Nanobody substitutions against a bacterial thymidine kinase

The target, a bacterial thymidine kinase: MKKGRLDVISGPMFSGKSAELIRRLTIQNIAQKKIVVFKHGIDTRFGRPEDISSRNGHYLSAIPVKQVSDIYEHLDSSQGGPGFENLDLVGIDEIQFFDKDELIELCKKLVDEKGISVIACGLDSDYLRVPFETTAHLMALADSVYKSNAVCMKCRDTDAVYTHRLSGGDDRFEVGSDNYEPRCRKCRVSGE

The starting nanobody, numbered sequentially along its chain: EVQLLESGGGLVQPGGSLRLSCAASGFISLSDLMSWVRQAPGKGPEWVSGIWAYSSQAYYADSVQGRFTISRDNSKNTLYLQMNSLRAEDTAVYYCARFGVIIYEDGSSRGTLLSRGQGTLVTVSS

Predicted complex (target, then binder):
Amino acid sequence: MKKGRLDVISGPMFSGKSAELIRRLTIQNIAQKKIVVFKHGIDTRFGRPEDISSRNGHYLSAIPVKQVSDIYEHLDSSQGGPGFENLDLVGIDEIQFFDKDELIELCKKLVDEKGISVIACGLDSDYLRVPFETTAHLMALADSVYKSNAVCMKCRDTDAVYTHRLSGGDDRFEVGSDNYEPRCRKCRVSGE
Amino acid sequence: EVQLLESGGGLVQPGGSLRLSCAASGFISLSDLMSWVRQAPGKGPEWVSGIWAYSSQAYYADSVQGRFTISRDNSKNTLYLQMNSLRAEDTAVYYCARFGVIIYEDGSSRGTLLSRGQGTLVTVSS
Repeated sequence: MKKGRLDVISGPMFSGKSAELIRRLTIQNIAQKKIVVFKHGIDTRFGRPEDISSRNGHYLSAIPVKQVSDIYEHLDSSQGGPGFENLDLVGIDEIQFFDKDELIELCKKLVDEKGISVIACGLDSDYLRVPFETTAHLMALADSVYKSNAVCMKCRDTDAVYTHRLSGGDDRFEVGSDNYEPRCRKCRVSGE
Repeated sequence: EVQLLESGGGLVQPGGSLRLSCAASGFISLSDLMSWVRQAPGKGPEWVSGIWAYSSQAYYADSVQGRFTISRDNSKNTLYLQMNSLRAEDTAVYYCARFGVIIYEDGSSRGTLLSRGQGTLVTVSS
């Protein structure tokens, strides 16, 4: 039976992970492959429309979902989804927010059972440099891993791997990117 | 480029029914939300209903829930809006629209209008 691929894109905040995801999936869109993209998110309500033609970069449409069971519902042909026979590739962004075991099971089903490729994208570690379990386990199972680095905002080298928190708080991830900047190993301990 | 062409608008009395159609051409992503948006005279746009391009999952604004039904015929690449129990406040230009939650290169995302048709006028008046 034909088998798909599992590819993982990971790195710290501001490392260009989403740009790499967009680049890979845009090539597949140009080739007219059947792609569905999911992103962990909470809001399917649409506010005031914004005209996309004013944007200068590449972009991807994604389906916001809260949990892996929502992904199954969107793909299920008995629920009106595309079904597995008409699907070439599934993109999944913000993978660190999904349940590890459930996302791994979905990826194995898509890749090994259905021959559908998966590109998974997400943060590799939190601000304390503790790996996100879901990302780490998918990286171990992947056929390829792209680990991106950011620009260190302290010294401007291109080897930042650390999502540094600028001010206090104990939460693993705070809302808003203003409290974070990328730092390299040398600069991660300055706290300043 | 995706092209959207609405039809089926017209004059109808309160309590009446009307069915709008939207013929789509060009490539539509499986991740797009096909929608109807309306704009009443002197008002801002109001999202009415949406359905995923290749899914039966449909959504409705509170103002039309239970009265309007969105549907799609994949063989004809056509989106429909069945409007029942029409009221004067439903008077508007109705646009077929393609929406997506868009992932940008900087990692941000937002709900975004991808394309829209020219609109079809619905007037509900006695």

All structures and changes in binding described here are predictions, not measurements.

What happens with S31L+D32S, in the binder's CDR1?

Prediction: Affinity is computed to be lower, so the starting design remains the incumbent, the best so far. Its S31 hydrogen-bonds to the backbone of target V37 and rests against S61 and A62, while D32 hydrogen-bonds to target S61. The variant cannot be placed reliably on the target, and neither substitution can be blamed alone.

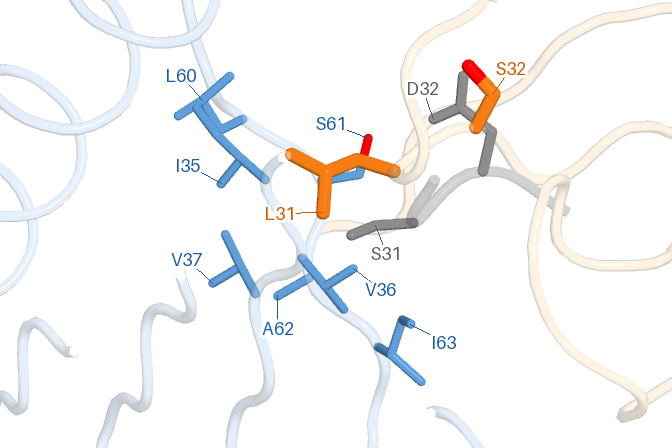
S31L+D32S near target V37, S61 and A62, with old side chains gray, new ones orange and target residues blue. Here and below, any dashes link polar atoms that lie close in one sampled model; the description keeps to bonds found in a majority of the models.

How does Y104K, in CDR3, fare?

Prediction: It is tolerated, with no gain, and is not kept. The tyrosine lies against target R55, whereas lysine only grazes target S18. The backbone of binder G107 gains a hydrogen bond to target K39, perhaps offsetting losses that include the backbone bond from binder I103 to target L60.

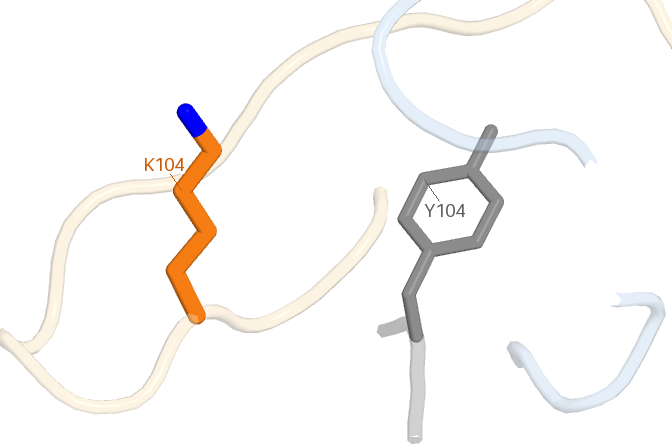
Y104K, with the old binder overlaid on the new pose and no target residue near enough to draw.

Does adding a charge to CDR3 with L113E matter?

Prediction: The variant is level by the score, and leucine stays. Leucine skims target residues P49 to I52, and glutamate settles against P49. So light a contact may leave little to lose.

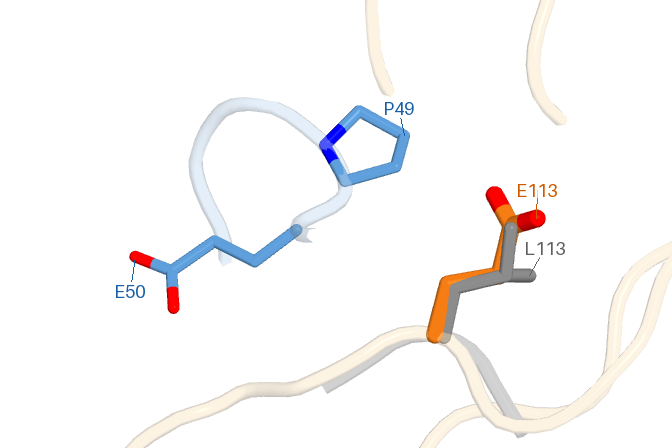
L113E beside target P49 and E50.

What if D32G removes a CDR1 side chain?

Prediction: The substitution is damaging and is dropped. Glycine cannot supply the carboxylate that hydrogen-bonds to target S61, and no dependable binding arrangement emerges. That bond may matter, though glycine could also loosen the loop.

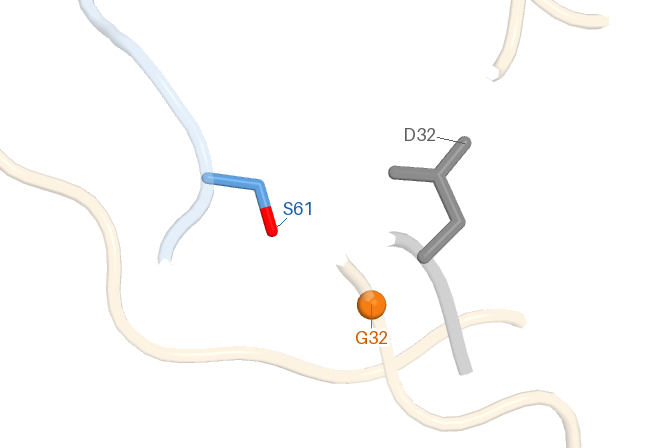
D32G next to target S61.

What does S31I+T112K do, across CDR1 and CDR3?

Prediction: The pair is disfavored by the calculation, and the incumbent stands. Isoleucine replaces the serine bonded to the backbone of target V37, and lysine replaces a threonine touching target I52. The resulting complex is too uncertain to interpret. Crowding at position 31 is plausible, but the lysine could also be responsible.

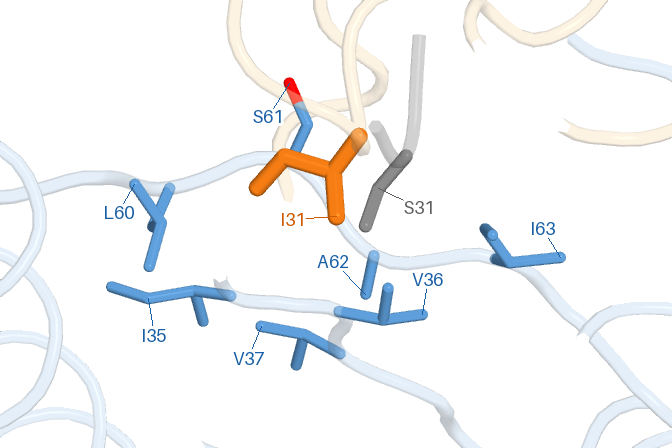
S31I among target V36, V37, S61 and A62.

How do the neighboring CDR3 substitutions V101Y+I102V compare?

Prediction: This variant is far superior by the score and becomes the incumbent. Y101 preserves valine's contacts with target F46 and P64 and its backbone hydrogen bond with A62, while also reaching K39. The shorter V102 keeps target Y59 but gives up S61. In CDR2, binder Y54 gains contact with target L75 and L87. The larger ring at 101 may fill the interface better, although neither substitution is tested alone.

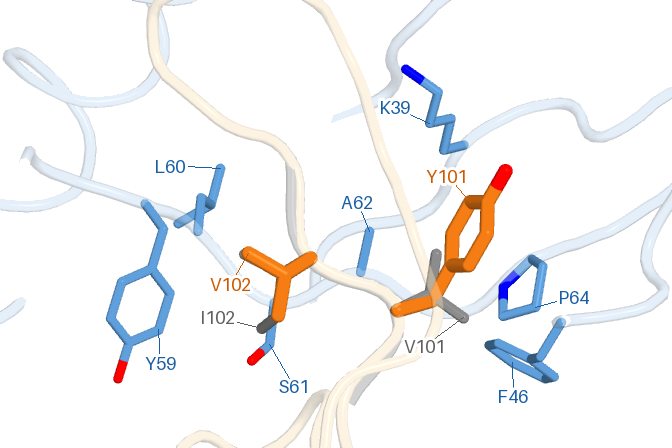
V101Y+I102V with target K39, F46, Y59, A62 and P64.

On that background, what comes of Q57I in CDR2?

Prediction: Modelled affinity is higher, and I57 is carried forward. Glutamine leans on target H74, while isoleucine covers both H74 and E73. A branched nonpolar side chain probably fits more snugly against the histidine ring and the glutamate's carbon chain on this helix.

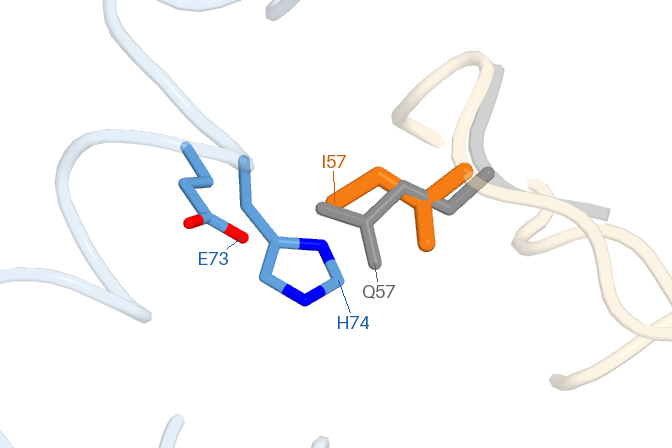
Q57I against target E73 and H74.

What about aspartates in CDR1 and CDR3, through S31D+E105D?

Prediction: The variant is inferior by the score and is set aside. D31 retains the hydrogen bond to the backbone of target V37 and adds packing against V36 and V37. However, binder L30 loses target K34 and I35, and binder F27 loses target N29. The shortened D105 keeps target A19 and makes a backbone bond with H58, but no longer packs against I22 or H58. Either a displaced CDR1 or the reduced reach at 105 could explain the cost.

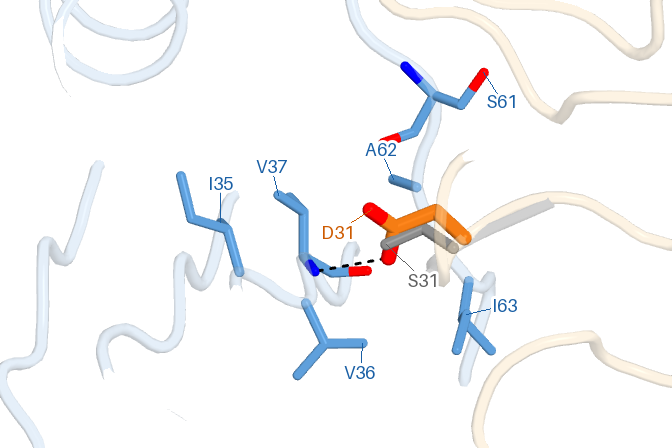
S31D beside target V36, V37, S61 and A62.

Does it matter which positive residue CDR3 carries, as in R110K?

Prediction: Expected affinity is essentially unchanged, so arginine remains. Lysine forms a salt bridge with target E50, which arginine only brushes in the incumbent, and binder S56 gains hydrogen bonding to target Q79. Such polar contacts may do little more than replace those made with water.

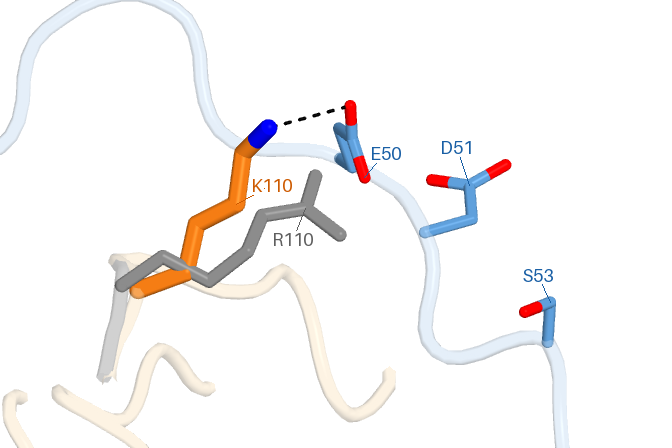
R110K near target E50, D51 and S53.

What is the effect of adding a hydroxyl to CDR1 with F27Y?

Prediction: The calculation has no clear preference, and F27 is retained. Phenylalanine rests on target N29, whereas tyrosine hydrogen-bonds to it, apparently an even trade.

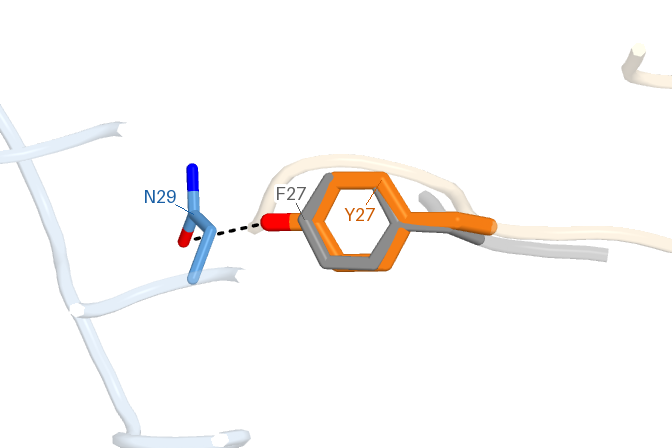
F27Y alongside target N29.

Where does G111T+S115A, in CDR3, stand?

Prediction: It roughly ties with the incumbent by the score and is not adopted. Glycine hardly reaches target F46, while threonine contacts F46 and P49 and forms a backbone hydrogen bond with E50. Position 115 has no lasting target contact either way. Binder R110 now sits near target R55, and their like charges might cancel any benefit.

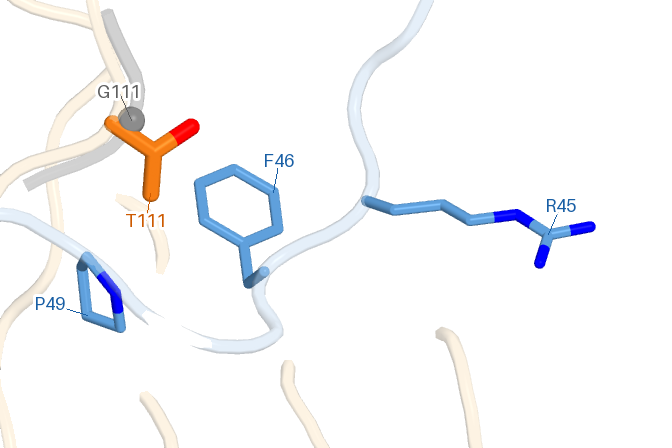
G111T with target R45, F46 and P49.

What follows when S55F+S108L replaces serines in CDR2 and CDR3?

Prediction: Computed affinity is much lower, and both serines stay. F55 spreads over target V36, I63, H74 and L75 but forfeits serine's hydrogen bond to H74. Meanwhile, binder Y54 loses target L75, and binder I57 loses target E73. L108 makes no consistent contact where serine grazed target R55. The new ring may displace its CDR2 neighbors, though its effect cannot be separated from the leucine's.

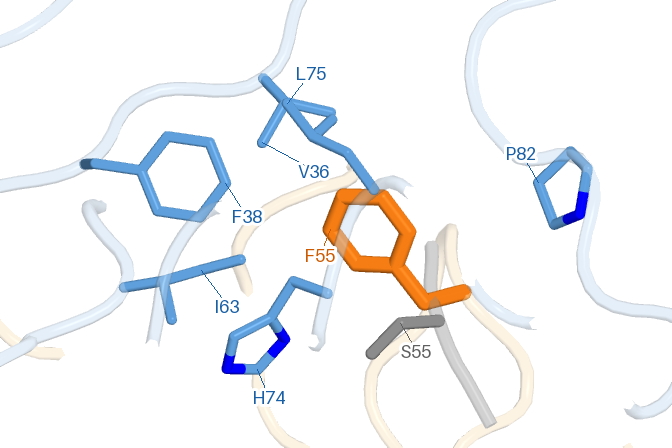
S55F among target V36, I63, H74 and L75.

How does Y54F+G111W, also spanning CDR2 and CDR3, perform?

Prediction: The calculation favors it, making it the new incumbent. F54 gives up tyrosine's hydrogen bond to the backbone of target G83 and its contact with P82. It keeps target V36, L75 and L87 and adds I63 and H74, a largely nonpolar patch that should suit a plain ring.

Where glycine offered almost nothing, W111 lies against target T44, F46, P49 and P64, hydrogen-bonds to the backbone of T44 and R45, and pairs its own backbone with E50. Binder Y104 and T112 also engage target E50, although binder R110 again approaches target R55. Tryptophan's broad ring seems well matched to this target loop, but the gain belongs to the pair of substitutions.

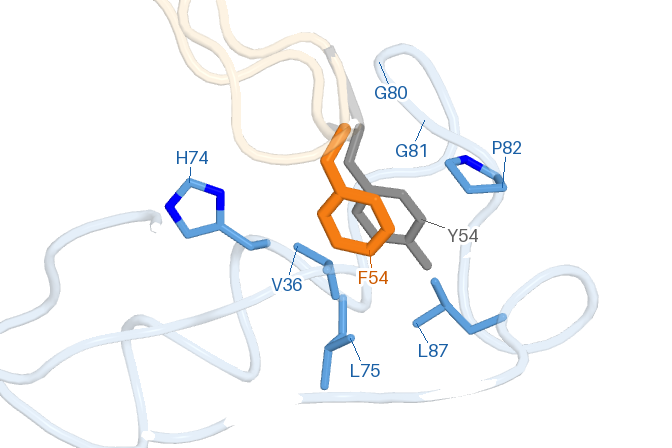
Y54F surrounded by target V36, H74, L75, P82 and L87.

What changes with L33K+Y59H, in the binder's CDR1 and CDR2?

Prediction: The pair is tolerated without advantage and is left out. K33 exchanges leucine's nonpolar contact with target F46 for a salt bridge to D43. Binder H59 meets target R45, where the tyrosine only skimmed target H74. The gains and losses appear to balance.

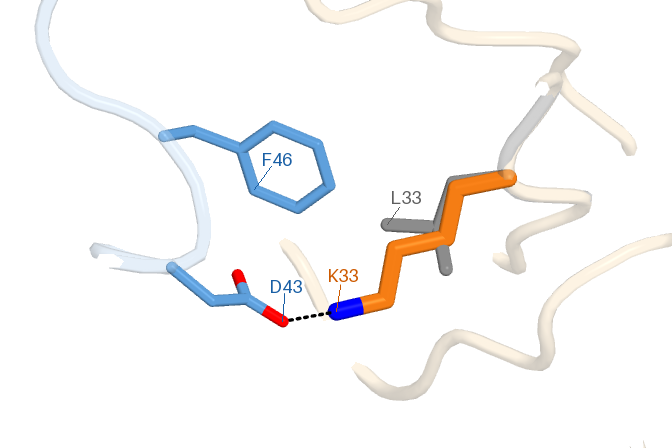
L33K near target D43 and F46.

Does S56A, in CDR2, make a difference?

Prediction: Modelled affinity holds about steady, and serine is kept. The serine makes only glancing contact with target S77 and Q79. Alanine sits against Q79 and forms a backbone hydrogen bond with S77, so the hydroxyl seems dispensable.

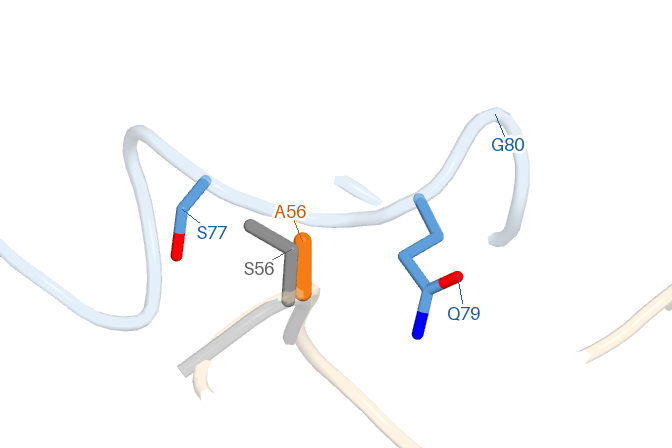
S56A beside target S77, Q79 and G80.

What if CDR1 is trimmed by S31G?

Prediction: The variant is neither superior nor inferior by the score, so S31 remains. Glycine loses the hydrogen bond to target V37 and only lightly touches S61, A62 and I63. That bond therefore looks inessential. The earlier losses with leucine, isoleucine and aspartate here may instead reflect their bulk or charge, or their partner substitutions.

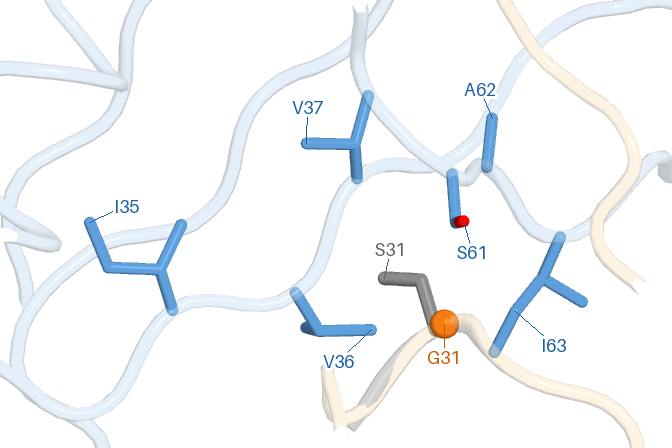
S31G with target V37, S61, A62 and I63.

How does moving a side-chain branch in CDR3 with I103L turn out?

Prediction: The change is neutral in the calculation, and the incumbent is unaltered. Isoleucine contacts target K39, A62 and D93, while leucine contacts I22, L60 and A62. Both keep the backbone hydrogen bond with target L60, suggesting room for either shape.

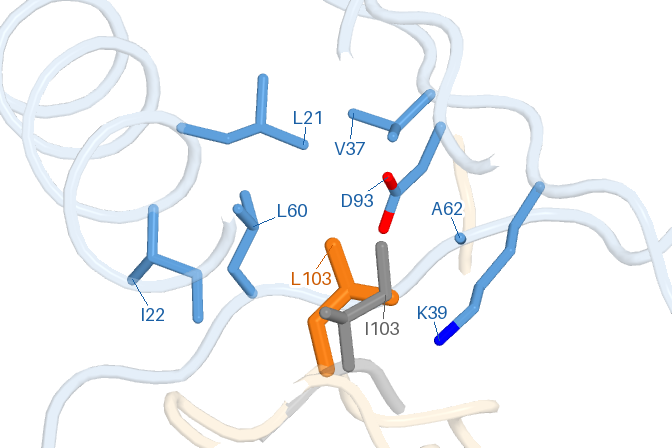
I103L among target I22, K39, L60, A62 and D93.

The best design overall carries Y54F+Q57I+V101Y+I102V+G111W. Its predicted affinity is far higher than that of the start, and its interface is modelled with confidence.

Its sequence: EVQLLESGGGLVQPGGSLRLSCAASGFISLSDLMSWVRQAPGKGPEWVSGIWAFSSIAYYADSVQGRFTISRDNSKNTLYLQMNSLRAEDTAVYYCARFGYVIYEDGSSRWTLLSRGQGTLVTVSS

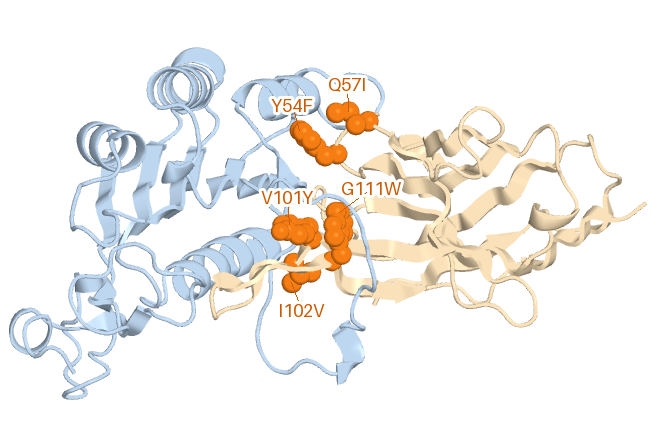
The whole final complex, with the target pale blue, the binder pale orange and side chains that differ from the start as orange spheres.

Against this target, the predictions favor a CDR3 that combines backbone hydrogen bonding with aromatic packing. Binder residues 101 and 103 pair with the backbone of target A62 and L60, and 103 accepts isoleucine or leucine. Tyrosine at 101, together with valine at 102, gives the largest gain. Tryptophan at 111, against the target loop around F46, is favored together with phenylalanine at 54, on the nonpolar patch of target V36, L75 and L87. Isoleucine at 57 suits the target helix at E73 and H74.

The predictions also favor keeping binder D32 for its bond to target S61, a small residue at 31, and serine at 55. They argue against glycine at 32 and, on the weaker evidence of paired substitutions, against larger side chains at 31 or 55. Variants that add a salt bridge from binder position 33 or 110 bring no predicted benefit.